# Editing an antibody against a bacterial ACT domain-containing protein

The antibody covers a patch of this bacterial ACT domain-containing protein made mostly of loops, with bits of helix and strand. Small nonpolar side chains lie there among arginines and glutamates.

Target: MTRALRFSRVPGSFAISRLAAHAAVPEWALRGLFFSVTSTGEELSIVCAGAQVPAEIVHENGWACLKLHGPFPFSETGILASFVRPLSERAIPIFAVSTFDTDYVLVKEEWVEKAVQALREAGHEEAQGQNP

Starting antibody Fv: VH: QVQLVQSGAEVKKPGSSVKVSCEASGVSLDFYFHSWVRQAPGQGLEWMGGILVEEDKTNYAQKFQGRVTITADGLTSTVYMELSRLRSEDTAVYFCARREQPTSESGPFKIIWGQGTMVTVSA VL: DIQMTQSPSSLSASVGDRVTITCRASQSISYGLNWYQQKPGKAPSLLIFSGDYLDSGVPSRFSGSGSGTDFTLTISSLQPEDFATYYCQQSYELPLTFGQGTKVEIK

Modelled complex:
């Protein structure tokens, strides 16, 4: 896949938290404009702004979030793969979240400049920041 | 329904150690943060430290660093707090506490507290 | 470490009074604040978590507000069972820290 993708940084610093399987979704997870909650038979996994996560909760802070600019039809293949491949080639760890319209890729904040550079070298374009 | 049952009161001499237990009857220690909090007579609450058993992670308040050790035994579902080099200022009630996680059936978040263990340090 | 400062350290009030207790953090703690009630000889009891959420079974006369550094616990109409000591506690980062407490006494 050689399609050039557009992306931007979602403002804020994010955390990835783990709670017990079948735990109820905590209210702190739902504060803010971006969050993701995944429930499995083995865990409740939460992405949200890191400042909201209680210190007692198992979590990892310091994630920057990159948003792919969609929407992408479900029939279109290789979108996420083509975006994350340059990161993988440079051994940059990621955490991915997919939505109906697009994908979000989290990288540790200490890696975000290297990640953006790798994405540009692969032909992807960082969108100009803009006011809402 | 979870109960935290602590070991009984202790009288100790200065310079010795005390180890207080906190049993979470019949439930796993995993996914829960367990804290130890003390309260000297007529004084406020003081967080001493805590443990995340599944991650084998402890954290201690700076005041107690080097004197406090928090451990857990998953087979007996018991958390322990050991305080060494005891002084008369360590006379206090020692509480264990556990941050619960809600389920669809148990309702909102709760903190469960043990009944407290009086430790008296005197010559 | 994050210092938590409560005000006042004690207060006297009558049944039916509106009581306000404040808590200030030495740095922003977002919404990461709990309020506890403690009666003599008892373990503390959770009232409010995450700044403004009431724990199960806590009467609606209790409310929490604030975020960042400044937080408030309000008892809208004090009842006889509310005479106790109240503590704030930050849960934003380890080590966890308590305020020094506020004793609410009968006038």
């Amino acid at each position: 896949m050689t399609r050039a993708l557009r992306f931007s940084r979602v403002p804020g610093s994010f955390a990835i938290s783990r709670l017990a399987a079948h735990a109820a979704v905590p209210e702190w997870a739902l504060r803010g404009l971006f969050f993701s909650v995944t429930s499995t038979g083995e865990e409740l996994s939460i992405v949200c702004a890191g400042a909201q996560v209680p210190a007692e909760i198992v979590h990892e802070n310091g994630w920057a979030c990159l948003k792919l600019h969609g929407p992408f039809p479900f029939s279109e293949t290789g979108i996420l793969a083509s975006f994350v491949r340059p990161l993988s080639e440079r051994a940059i760890p990621i955490f991915a979240v997919s939505t109906f319209d697009t994908d979000y890729v989290l990288v540790k904040e200490e890696w975000v400049e290297k990640a953006v550079q790798a994405l540009r070298e692969a032909g992807h374009e960082e969108a100009q920041g803009q006011n809402p | 329904q979870v109960q935290l049952v602590q070991s009984g009161a202790e009288v100790k001499k200065p310079g010795s150690s005390v180890k207080v237990s906190c049993e979470a009857s019949g439930v796993s220690l995993d996914f829960y943060f367990h804290s130890w909090v003390r309260q000297a007579p007529g004084q406020g609450l003081e967080w001493m430290g805590g443990i995340l058993v599944e991650e084998d992670k402890t954290n201690y308040a700076q005041k107690f660093q080097g004197r406090v050790t928090i451990t857990a035994d998953g087979l007996t579902s018991t958390v322990y707090m050991e305080l060494s080099r005891l002084r008369s200022e360590d006379t206090a009630v020692y509480f264990c506490a556990r941050r619960e996680q809600p389920t669809s059936e148990s309702g909102p978040f709760k903190i469960i507290w043990g009944q407290g263990t009086m430790v008296t340090v005197s010559a | 470490d994050i210092q938590m400062t409560q005000s006042p350290s004690s207060l006297s009030a009558s049944v039916g009074d509106r009581v306000t207790i404040t808590c200030r953090a030495s740095q922003s703690i977002s919404y990461g604040l709990n309020w506890y009630q403690q009666k003599p000889g008892k373990a503390p009891s959770l009232l409010i978590f995450s700044g403004d959420y009431l724990d199960s079974g806590v009467p609606s006369r209790f409310s929490g507000s604030g975020s960042g550094t400044d937080f408030t616990l309000t008892i809208s109409s004090l009842q006889p069972e509310d005479f106790a000591t109240y503590y704030c506690q930050q849960s934003y980062e380890l080590p966890l820290t308590f305020g020094q407490g506020t004793k609410v006494e009968i006038k």

All structures and binding changes here come from a model's calculations, not from measurement. HC and LC mark the antibody's heavy and light chains, each numbered sequentially, and residues without a chain label belong to the target. Each mutant is built on and compared with the incumbent, the best design so far, and its edits carry forward only if it takes that place.

## LC Y31F + S91H

What comes of removing a hydroxyl and adding an imidazole?

Prediction: The modelled interaction is essentially unchanged. LC Phe31 rests against Arg31 as the tyrosine does. LC His91 adds contact with Pro54 and keeps the backbone hydrogen bond to Ala55, which needs no particular side chain.

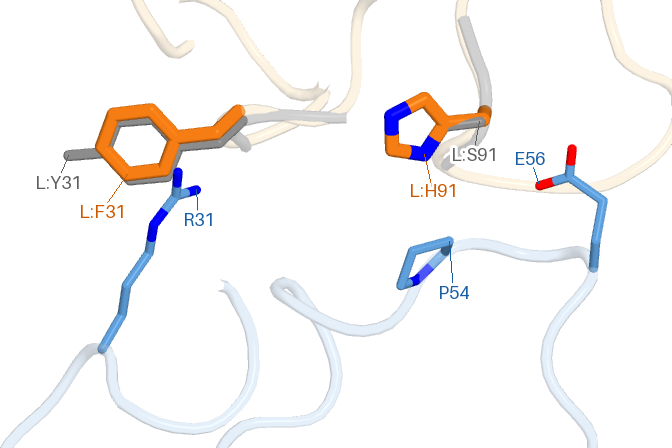
LC Y31F + S91H near Arg31, Pro54 and Glu56, with old side chains gray, new ones orange and target residues blue. Throughout, dashed lines are the polar contacts of just the one model drawn; the text counts only contacts that most of the models share.

## HC T103G + LC D52P + L96F

How do glycine, proline and a larger hydrophobe fare together?

Prediction: The calculation strongly disfavors them and finds no reliable pose. In the incumbent, HC Thr103 grazes His22 and Ala24, LC Asp52 pairs with Arg31, and LC Leu96 touches Glu56. Lost charge, altered loop flexibility or crowding could each contribute.

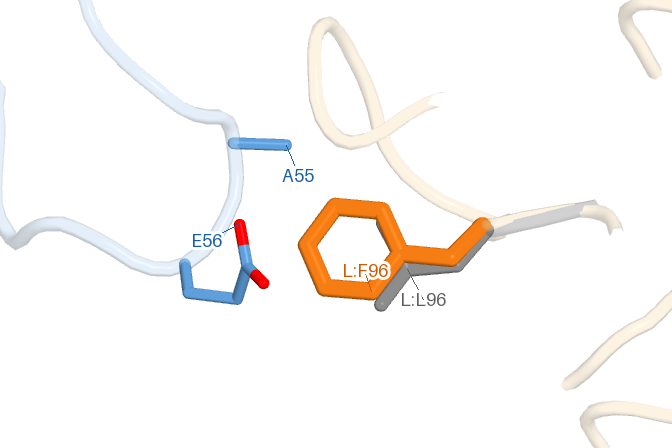
LC L96F overlaid on the incumbent's pose, beside Ala55 and Glu56.

## HC F33V + R99K + LC D52E

What if a ring shrinks while two charged residues keep their signs?

Prediction: A large loss, with the docking left uncertain. HC Phe33 and HC Arg99 ordinarily meet Glu56, and LC Asp52 meets Arg31. Valine may leave a gap, and preserving charge need not preserve a salt bridge's geometry.

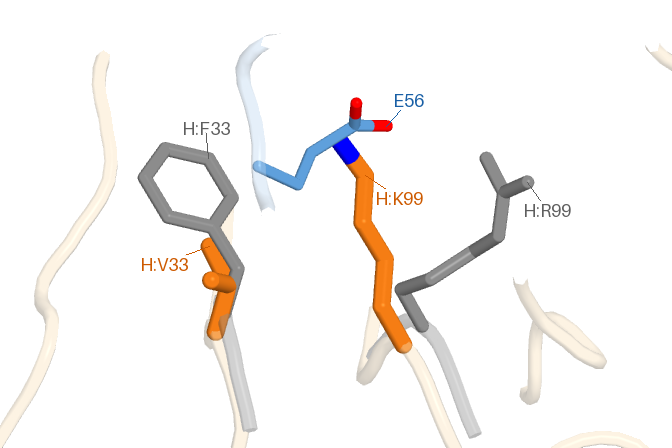
HC F33V + R99K overlaid on the incumbent's pose, beside Glu56.

## HC F109L + LC S30N + L96R

What happens when the residues touching Pro26, Ala51 and Glu56, respectively, all change?

Prediction: The complex is predicted to be greatly destabilized. LC Arg96 could in principle pair with Glu56, but might crowd HC Arg99, already there. Without a trustworthy pose, the cause stays open.

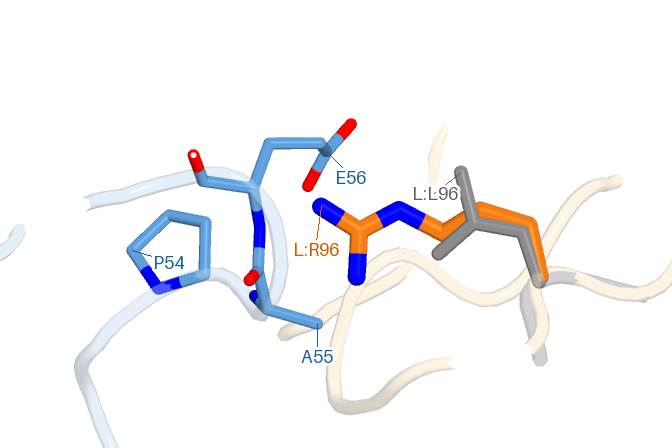
LC L96R overlaid on the incumbent's pose, near Pro54, Ala55 and Glu56.

## HC P108T + LC L94F

What follows from replacing a loop proline and enlarging a leucine?

Prediction: The modelled interaction gets stronger, and this mutant becomes the incumbent. LC Phe94 reaches Glu56 as well as Ala55, which the leucine already touches. HC position 108 has no consistent target contact either way. Broader packing or a changed loop shape might be responsible.

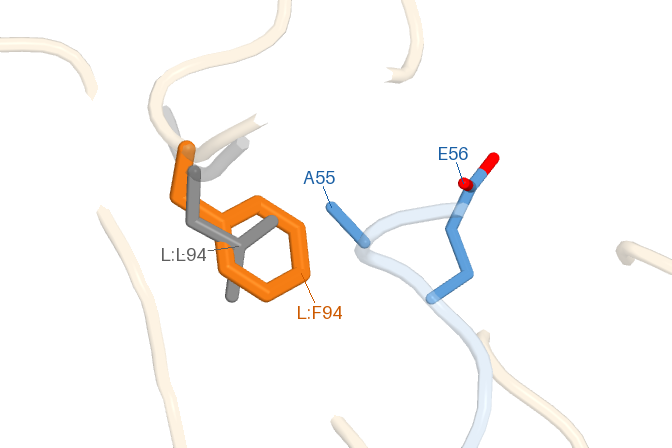
LC L94F beside Ala55 and Glu56.

## LC Y53F

Does this tyrosine's hydroxyl matter?

Prediction: Removing it is disfavored by the calculation. The ring still lies against Glu27 and Arg31. Nearby, LC Phe49 loses Glu27, while HC Gln101 gains Ala23 and HC Phe109 gains Ile57. These shifts do not clearly explain the result.

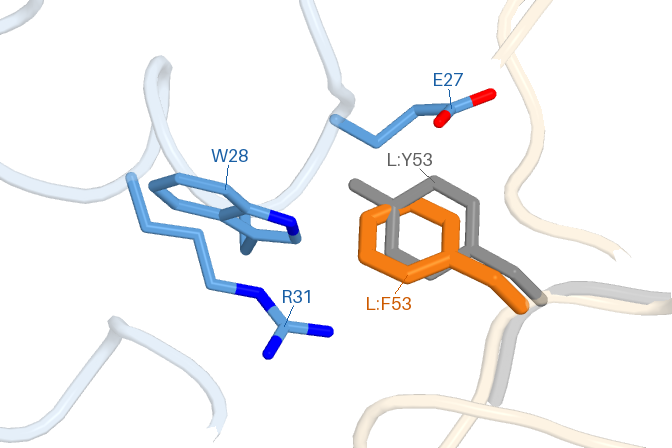
LC Y53F with Glu27, Trp28 and Arg31.

## HC E55D + LC D52R

What is the effect of shortening one acid and reversing another's charge?

Prediction: The mutant is inferior by the score. HC Asp55 keeps the salt bridge to Arg18 but no longer reaches Val58. LC Arg52 puts positive charge beside Arg31, which also loses LC Ser50 and LC Tyr53 as partners. Repulsion is a plausible contributor.

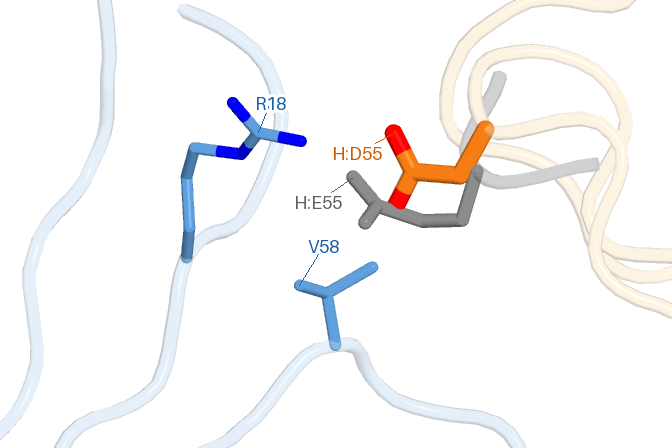
HC E55D near Arg18 and Val58.

## HC F31Y + E55L + R99H

How does the interface respond to an added hydroxyl and two replaced charges?

Prediction: There is no clear gain or loss. HC Tyr31 lets go of Leu19, HC Leu55 keeps Val58 but cannot pair with Arg18, and HC His99 hydrogen-bonds to Glu56 in place of a salt bridge. New hydrogen bonds from LC Ser50 and LC Tyr53 to Arg31 may compensate.

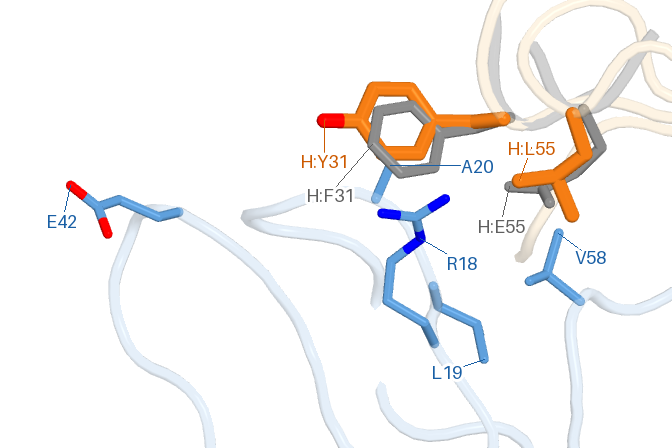
HC F31Y + E55L near Arg18, Leu19, Ala20 and Val58.

## HC L52F

What does an aromatic ring do at this position in CDR-H2?

Prediction: It is predicted to stabilize the complex, giving a new incumbent. The leucine touches only Val58, whereas phenylalanine spans Glu56, Ile57 and Val58. This lone edit earns the credit, probably because its broad face covers more nonpolar surface.

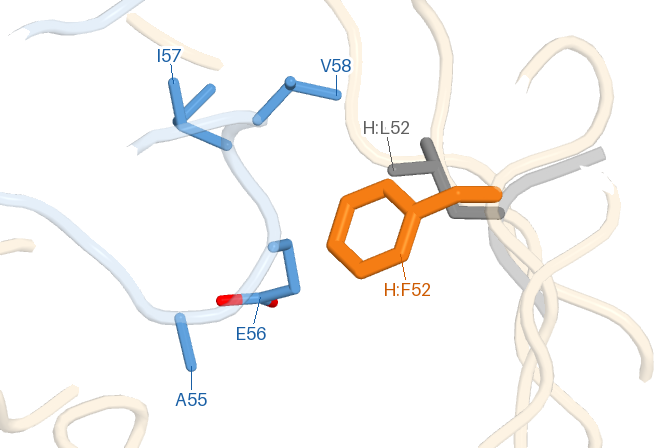
HC L52F alongside Glu56, Ile57 and Val58.

## HC F31L + F33L + LC S50I

How do three branched aliphatic side chains perform?

Prediction: The modelled interaction gets much weaker. HC Leu31 loses Leu19, though HC Leu33 still touches Glu56. LC Ile50 lacks the serine's backbone hydrogen bond to Arg31, which also parts from LC Asp52 and LC Tyr53 while gaining LC Gly51. Both that rearrangement and thinner packing could contribute.

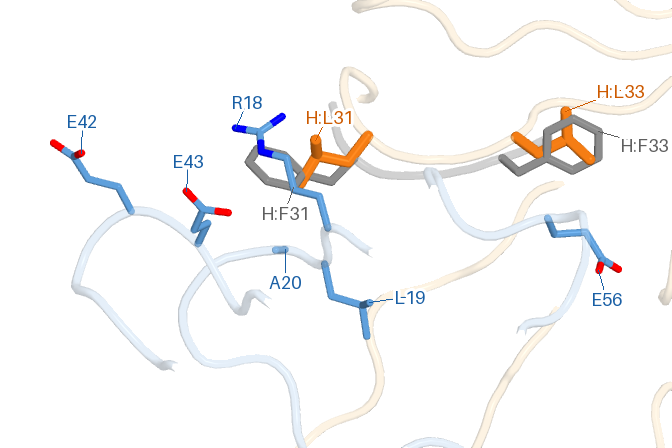
HC F31L + F33L near Arg18, Leu19, Ala20 and Glu56.

## HC F31E + R99F

What if a ring becomes a charge and a charge becomes a ring?

Prediction: The score stays about level. HC Glu31 retains only Ala20. HC Phe99 trades the Glu56 salt bridge for packing on Glu56 and Ile57, while LC Ser50 and LC Asp52 release Arg31. Extra contacts with Ile57, also from HC Gln101 and HC Phe109, may offset these losses.

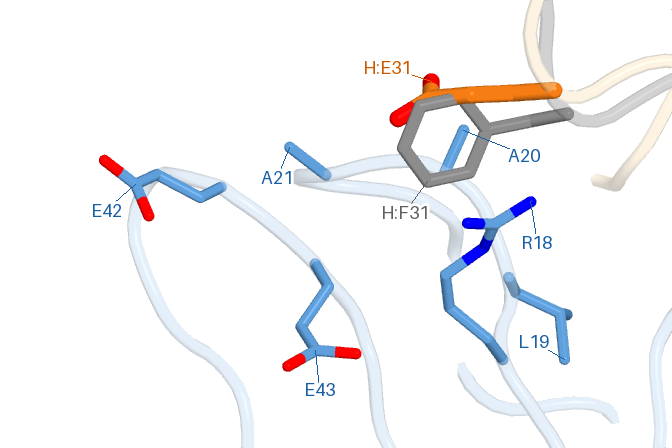
HC F31E near Arg18, Leu19 and Ala20.

## HC Y32R + LC S91Y + F94L

What results from adding an arginine and a tyrosine while restoring the original leucine?

Prediction: The calculation has no real preference. HC Arg32 finds no lasting partner where tyrosine brushes Ala20. LC Tyr91 adds Pro54 and keeps its backbone bond to Ala55, which LC Leu94 still touches. Lost polar contacts at Arg31 may cancel the added packing.

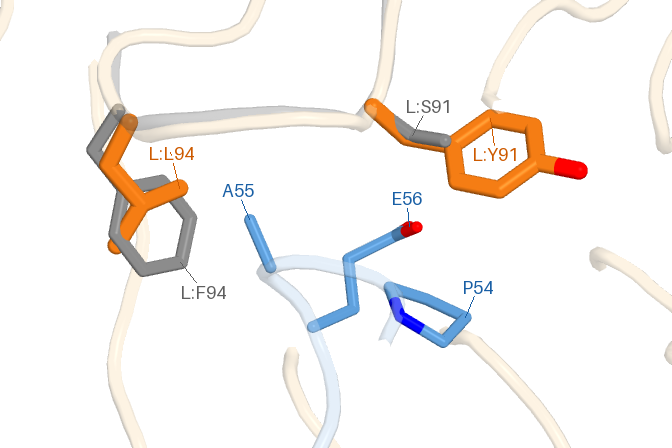
LC S91Y + F94L beside Pro54, Ala55 and Glu56.

## HC I111K + LC Y92F + L96Y

How does a lysine combine with two aromatic substitutions?

Prediction: A loss relative to the incumbent. HC Lys111, replacing a barely engaged isoleucine, forms a salt bridge with Glu56. LC Tyr96 goes beyond the leucine's packing to hydrogen-bond with that same glutamate, and LC Phe92 stays on Ala51. HC Arg99 loses Pro54, but the contacts hardly account for the decline.

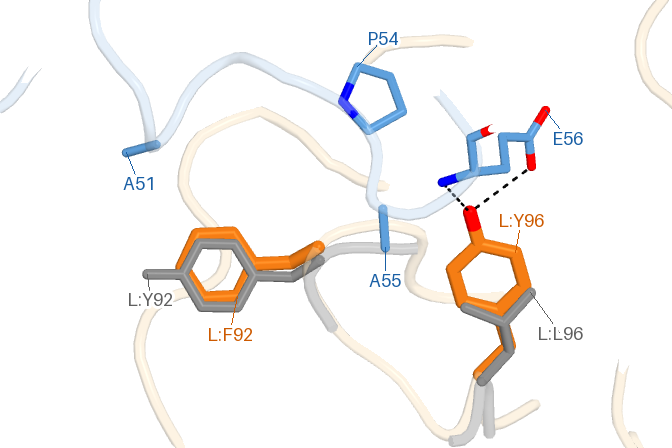
LC Y92F + L96Y near Ala51, Ala55 and Glu56.

## HC F31E + F109T + LC Y53F

What happens when two rings turn polar and a third loses its hydroxyl?

Prediction: The combination is superior by the score and becomes the incumbent. HC Glu31 keeps Ala20 but leaves Arg18 and Leu19. HC Thr109 gives up Leu19 and Pro26, and LC Phe53 keeps its packing but loses a hydrogen bond to Arg31. These losses do not explain the gain. LC Y53F is disfavored alone in an earlier background, so context may matter.

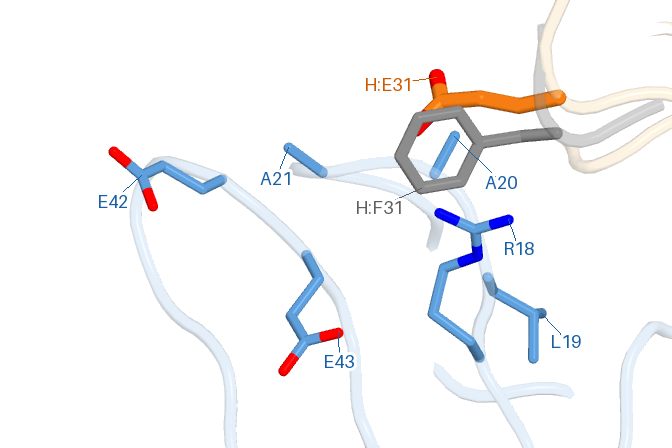
HC F31E with Arg18, Leu19, Ala20 and Ala21.

## The resulting design and what the target asks for

The best design carries HC F31E + L52F + P108T + F109T and LC Y53F + L94F. It has a confidently modelled interface and a large predicted gain over the start.

Final sequence: VH: QVQLVQSGAEVKKPGSSVKVSCEASGVSLDEYFHSWVRQAPGQGLEWMGGIFVEEDKTNYAQKFQGRVTITADGLTSTVYMELSRLRSEDTAVYFCARREQPTSESGTTKIIWGQGTMVTVSA VL: DIQMTQSPSSLSASVGDRVTITCRASQSISYGLNWYQQKPGKAPSLLIFSGDFLDSGVPSRFSGSGSGTDFTLTISSLQPEDFATYYCQQSYEFPLTFGQGTKVEIK

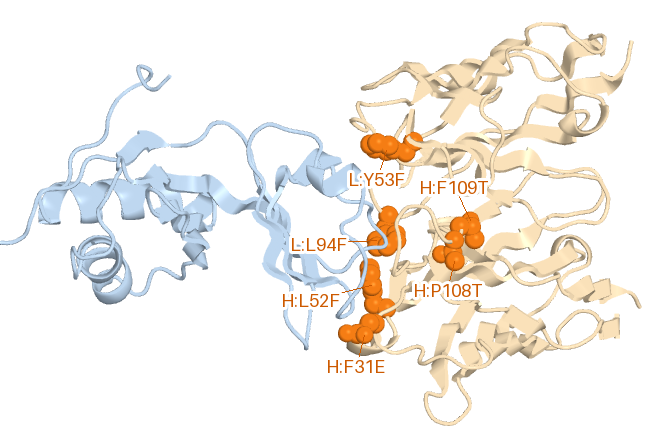
The whole final complex, with the target pale blue, the antibody pale orange and side chains differing from the start as orange spheres.

The predictions favor broad packing along the loop from Pro54 to Val58, most clearly through phenylalanine at HC 52. HC Phe33, HC Arg99, LC Phe94 and LC Leu96 also line this loop, while backbone bonds join LC Ser91 to Ala55 and HC Pro102 to Ala24. Around them, the favored design matches charges: HC Glu54 and HC Glu55 with Arg18, HC Lys110 with Glu27, and LC Asp52 with Arg31.

Individual salt bridges appear negotiable, since HC 99 accepts histidine or phenylalanine in combination, and HC 31 need not be aromatic. The calculations caution against shrinking HC Phe33, enlarging LC Leu96 or placing positive charge beside Arg31, although each is tested only alongside other edits. Extra polar bonds to Glu56 are no guarantee of a predicted gain.